Edits to a minibinder against an N-acetyltransferase domain

The target is an N-acetyltransferase domain-containing protein from Bilateria.

Target sequence: MYQDCIVTECLQYPDFTCVVLYKKLIIGFGILVPDIGFEESYISFFLIRPEWRKAGIGTFMLYHLIQTSMGKDVTLHVSATNPALILYQKFGFKIEQFVQDFYDKYMTTGAKESRHALFLRLSR

Starting binder: MKVVLVEVDGNPLIVIYRGMSIKLSEEQRKMLKSAALKGYTEKDGKKGVTEDDFVVSEFDDNEEDLKELIKKLEKYN

All structures and outcomes here are computed predictions, and none has been tested by experiment.

1. Gln28→Glu + Ile70→Lys is favored by the calculation and becomes the incumbent. In the binder's first helix, Glu28 keeps the glutamine's contact with target Phe60, reaches Tyr63 and hydrogen-bonds to Gln67. Binder position 70, in the second helix, makes no lasting contact before or after. Glu28 is the likelier contributor, though neither edit is isolated.

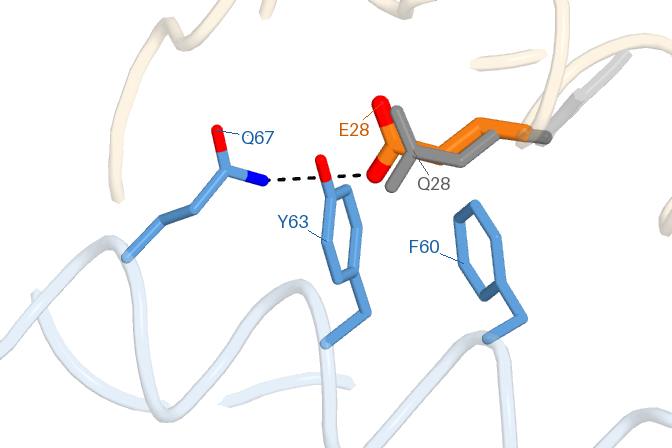
Gln28→Glu beside target Phe60, Tyr63 and Gln67, with the old side chain gray, the new one orange and the target blue. Throughout, dashed lines are the polar contacts of just the one model drawn; the text counts only contacts that most of the models share.

2. Glu28→Ala is disfavored. Alanine only grazes target Phe60 and gives up both Tyr63 and the hydrogen bond to Gln67. The position apparently needs a side chain long enough to reach across to the target helix, so Glu28 stays.

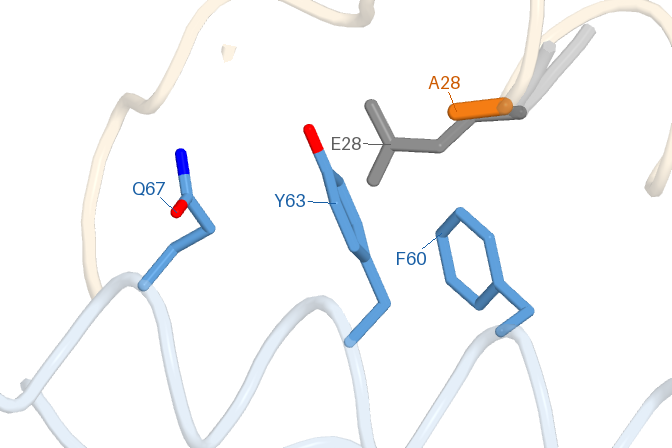
Glu28→Ala with target Phe60, Tyr63 and Gln67.

3. The calculation favors Arg18→Leu, which is carried forward. Position 18 ends the binder's second strand, which pairs with a target strand. Arginine touched only target His64, whereas leucine also meets Cys18 and Phe60. A compact nonpolar group plausibly suits this largely hydrophobic spot between strand and helix better than a long charged one.

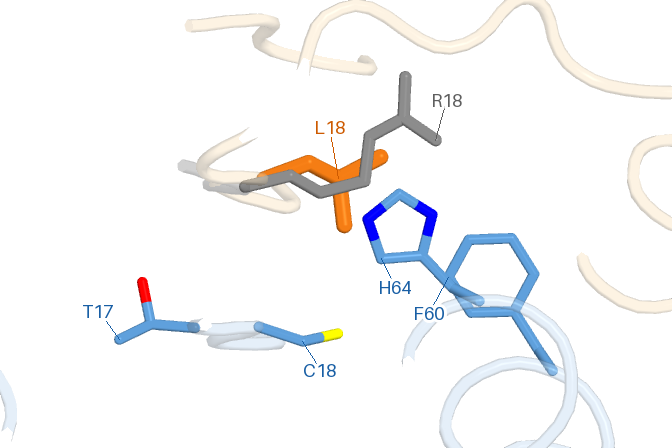
Arg18→Leu with target Thr17, Cys18, Phe60 and His64.

4. Ile14→Lys + Tyr76→Phe is strongly disfavored. On the pairing strand, Lys14 still lies against target Tyr22, as isoleucine did. Near the binder's C-terminus, Tyr76 rested on target Lys23 and Lys24 and hydrogen-bonded to their backbone, but phenylalanine holds no stable contact. Binder Gly39 also loses its bond to Tyr22. The missing hydroxyl is a natural suspect, although the new charge may share the blame.

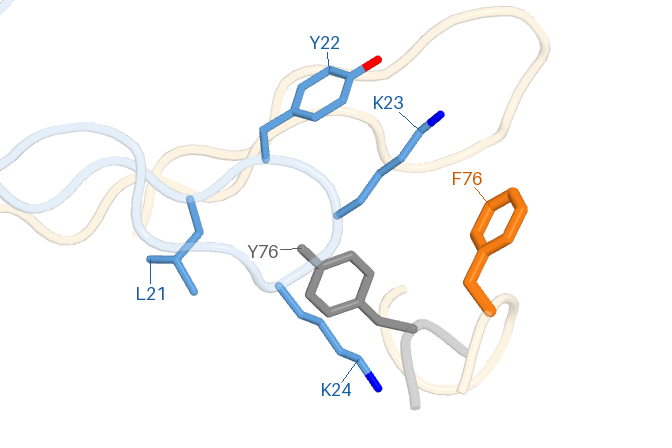
Tyr76→Phe with target Leu21, Tyr22, Lys23 and Lys24.

5. Glu27→Ile + Glu28→Gln + Met31→Ser is favored, giving a new incumbent. Ile27 brushes target Thr59 and Tyr63, where glutamate made no lasting contact. Glu28 had by now lost its bond to Gln67; the restored glutamine keeps Phe60 and Tyr63 and hydrogen-bonds to the Phe60 backbone. Ser31 trades methionine's Phe60 contact for Gly56 while keeping Thr59, and binder Ala35 gains a backbone bond to target Ala55. The helices may be fitting more snugly, but no single edit can take the credit.

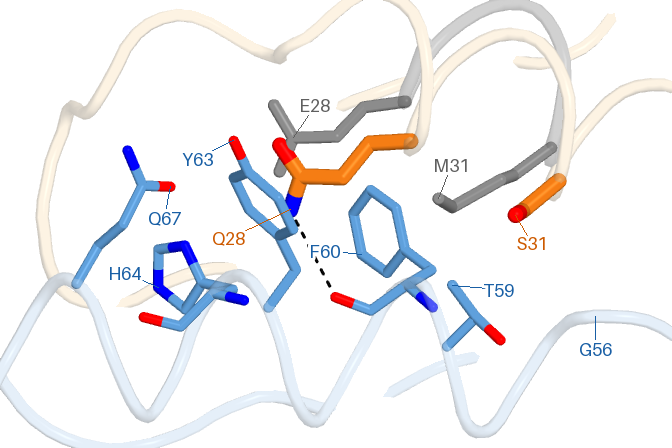
Glu28→Gln and Met31→Ser with target Gly56, Thr59, Phe60 and Tyr63.

6. Gln28→Tyr + Lys38→Arg + Asn77→Val is disfavored by the calculation. Tyr28 adds target Thr59 but forfeits the bond to Phe60, and binder Ser31 loses its contacts. Later in that helix, Arg38 keeps target Ala55 and bonds to the Lys54 backbone, while terminal Val77 lets go of Lys24. The bulky ring may disturb the fit of the helices, though the edits cannot be separated.

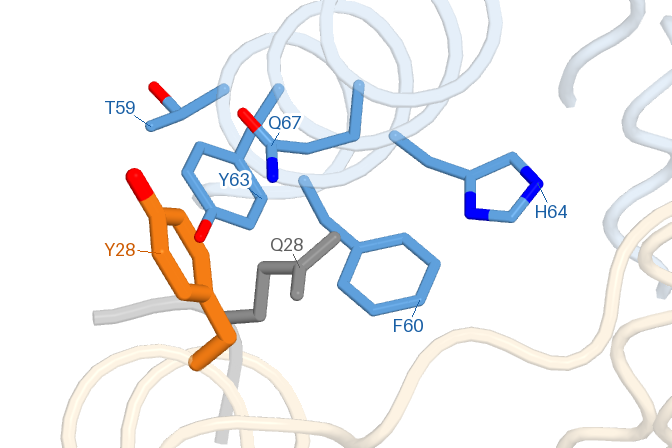
Gln28→Tyr with target Thr59, Phe60 and Tyr63.

7. Ile16→Met, on its own, is strongly disfavored. Both side chains reach from the pairing strand to target Val20 and Phe60, and the peripheral losses at binder Ser31 and Asn77 hardly explain so large a drop. Perhaps beta-branched isoleucine supports the strand and fills this site in a way flexible methionine cannot.

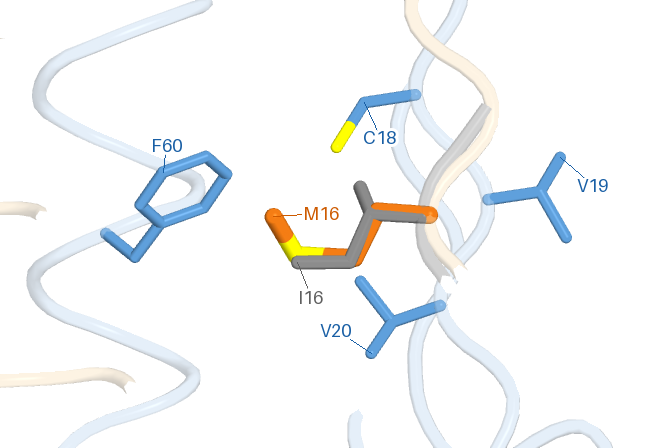
Ile16→Met with target Cys18, Val19, Val20 and Phe60.

8. The calculation comes down heavily against Gln28→Leu + Lys38→Tyr + Lys43→Tyr. Leu28 keeps target Phe60 and Tyr63 but cannot form glutamine's hydrogen bond. The tyrosines, both in the first helix, extend the lysines' contacts with target Ala55 and Trp52: Tyr38 adds Trp52, Lys54 and a bond to the Glu51 backbone, and Tyr43 adds Tyr22 and Glu51. Binder Met20, Ser25 and Ser31 meanwhile lose contacts, so the added bulk may come at the expense of fit elsewhere.

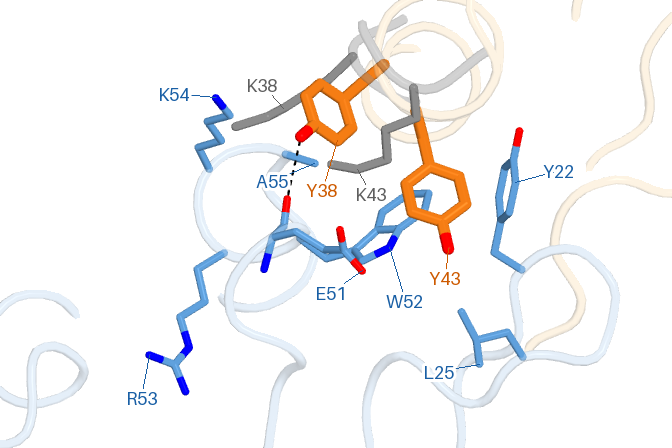
Lys38→Tyr and Lys43→Tyr with target Tyr22, Glu51, Trp52, Lys54 and Ala55.

9. Leu13→Ala + Val15→Leu + Leu24→Phe is disfavored by a wide margin. Binder strand positions 13 and 15 keep their backbone bonds to target Lys23 and Leu21, and in the following loop Phe24 meets Phe60 as leucine did. Alanine, however, loses leucine's side-chain contacts with target Tyr22 and Lys23, and binder Ile14 slips off Tyr22. Backbone pairing alone seems insufficient, though any of the edits could contribute.

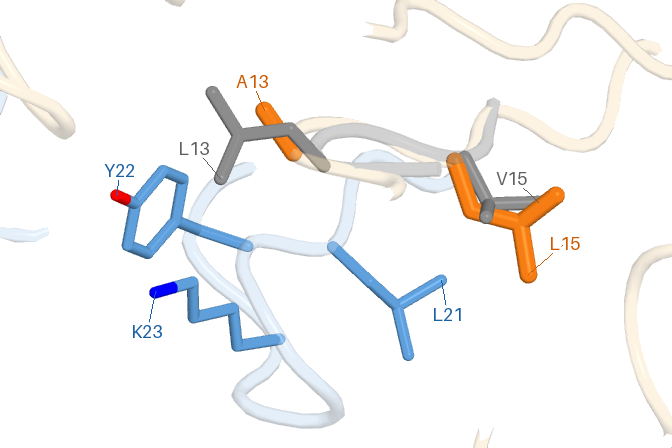
Leu13→Ala and Val15→Leu with target Leu21, Tyr22 and Lys23.

10. Leu13→Val + Ile22→Ser + Tyr76→Phe is disfavored. Val13 keeps the backbone bond but, like alanine, loses the packing against target Tyr22 and Lys23. In the loop, Ser22 only skims target His64 and Gln67, where isoleucine covered both along with Thr68. Phe76 touches Lys23 without tyrosine's hydrogen bonds. Each edit removes something, and the cost cannot be apportioned.

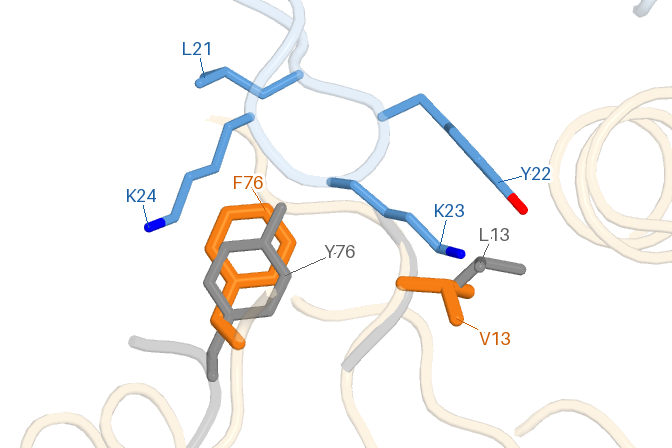
Tyr76→Phe and Leu13→Val with target Leu21, Tyr22, Lys23 and Lys24.

11. With Lys43→His, the calculation is indifferent, and the incumbent stands. Histidine keeps lysine's contact with target Trp52 and adds Glu51, while binder Asn77 loses its bond to Lys24. Lysine itself does not appear essential here.

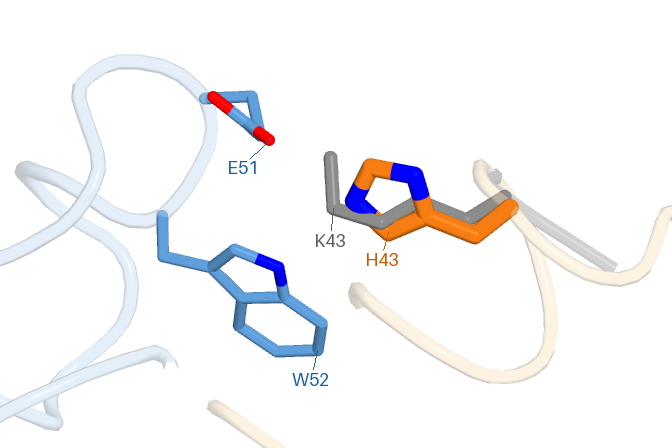
Lys43→His with target Glu51 and Trp52.

12. Ile22→Val + Ser25→Phe + Lys38→Asp comes out about even and is not kept. Valine retains target Gln67 but falls short of His64 and Thr68. Nearby in the loop, Phe25 adds Gln67 to serine's Tyr63 contact, and the binder's Lys23 backbone bonds to Gln67. Asp38 still meets target Ala55 despite the reversed charge. Gains and losses may simply cancel.

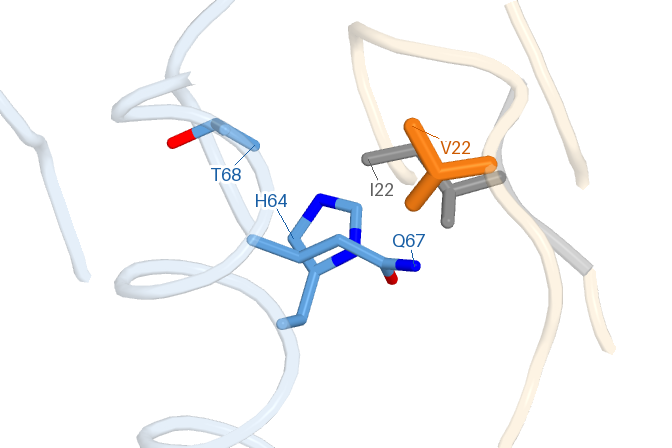
Ile22→Val with target His64, Gln67 and Thr68.

13. Met20→Leu + Leu24→Trp + Asp44→Glu is heavily disfavored. In the loop after the strand, Leu20 retains target Asp15, Phe16 and Thr68 but loses Met70 and the backbone bond to Asp15. Trp24 meets only Phe60, as before. In the first helix, Glu44 preserves aspartate's hydrogen bond to target Tyr22 and salt bridge to Lys23, but not its packing against them, and binder Tyr40 loses its bond to Tyr22. Shape seems to matter even where the chemistry is conserved, though the culprit is unresolved.

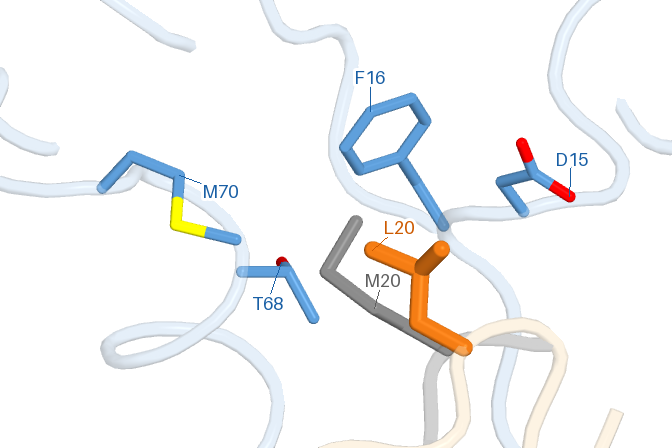
Met20→Leu with target Asp15, Phe16, Thr68 and Met70.

14. The calculation strongly disfavors Leu18→Phe + Leu32→Glu. It finds no reliable placement for the binder, so there are no new contacts to read. Both leucines lay against target Phe60, with Leu32 approaching from the first helix. Crowding by the ring, a charge in a nonpolar patch, or both could be responsible.

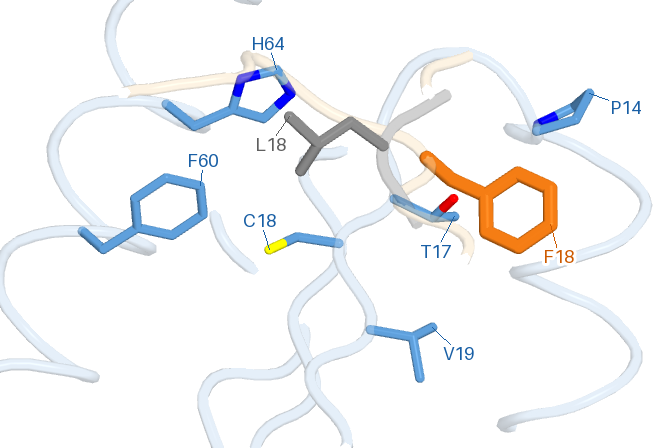
Leu18→Phe laid onto the earlier design's pose, with target Cys18, Phe60 and His64.

15. Leu18→Thr is disfavored. Threonine still touches target Cys18 and His64 but no longer reaches Phe60. As this is the only edit, it supports the inference that leucine's nonpolar reach to that ring is what the position needs.

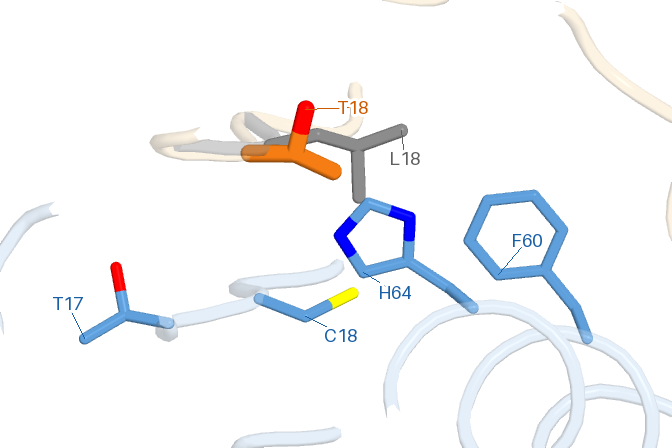
Leu18→Thr with target Thr17, Cys18, Phe60 and His64.

16. Leu18→Gln + Lys43→Tyr is also disfavored. Glutamine keeps only target His64, much as the original arginine did. Tyr43 retains Trp52 and adds Glu51, bonding to its backbone. Polarity at binder position 18 is the more plausible cause, given the earlier variants, but the tyrosine is never tested alone.

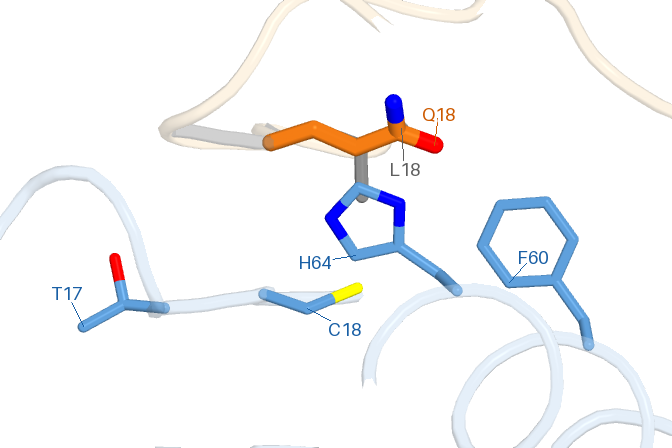
Leu18→Gln with target Thr17, Cys18, Phe60 and His64.

17. Leu24→Tyr is neither favored nor disfavored, and leucine stays. Tyrosine keeps target Phe60, adds Tyr63 and hydrogen-bonds to His64, but binder Ser25, Gln28 and Ser31 each give up an interaction. The loop can apparently accommodate a ring here, with no net gain.

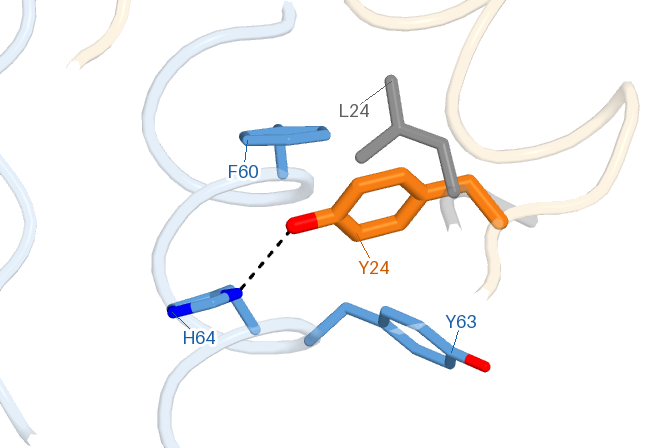
Leu24→Tyr with target Phe60, Tyr63 and His64.

The best design is candidate 5, which the calculation favors strongly over the start, with a confidently predicted interface. It carries Arg18→Leu + Glu27→Ile + Met31→Ser + Ile70→Lys, and position 28 is back to glutamine.

Final binder: MKVVLVEVDGNPLIVIYLGMSIKLSEIQRKSLKSAALKGYTEKDGKKGVTEDDFVVSEFDDNEEDLKELKKKLEKYN

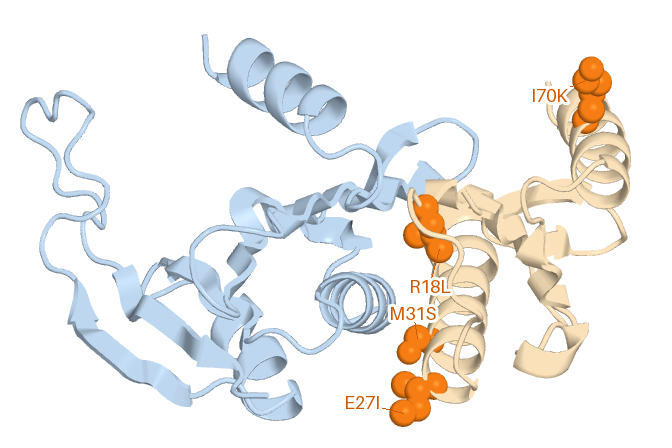
The final complex, with the target pale blue, the binder pale orange and the side chains that differ from the start as orange spheres.

Against this target, the predictions favor a binder whose residues 13 to 19 pair with the exposed target backbone from Thr17 to Lys23, with well-fitted nonpolar side chains around target Phe60. The clearest preferences are for binder Ile16 and Leu18, accompanied by Leu24 and Leu32. Facing the target helix, they favor a polar residue with reach at binder position 28, glutamine or glutamate, with a small Ser31 working in combination.

On evidence from combined edits, they also favor keeping binder Leu13, Ile14, Asp44 and the Tyr76 hydroxyl around target Tyr22 to Lys24, and a long, nonpolar Met20 toward target Phe16 and Met70. Binder positions 24, 38 and 43 allow some variation. They argue against methionine at 16, polar residues at 18, truncation at 13 or 28, and bulky side chains that add local contacts while loosening the fit elsewhere.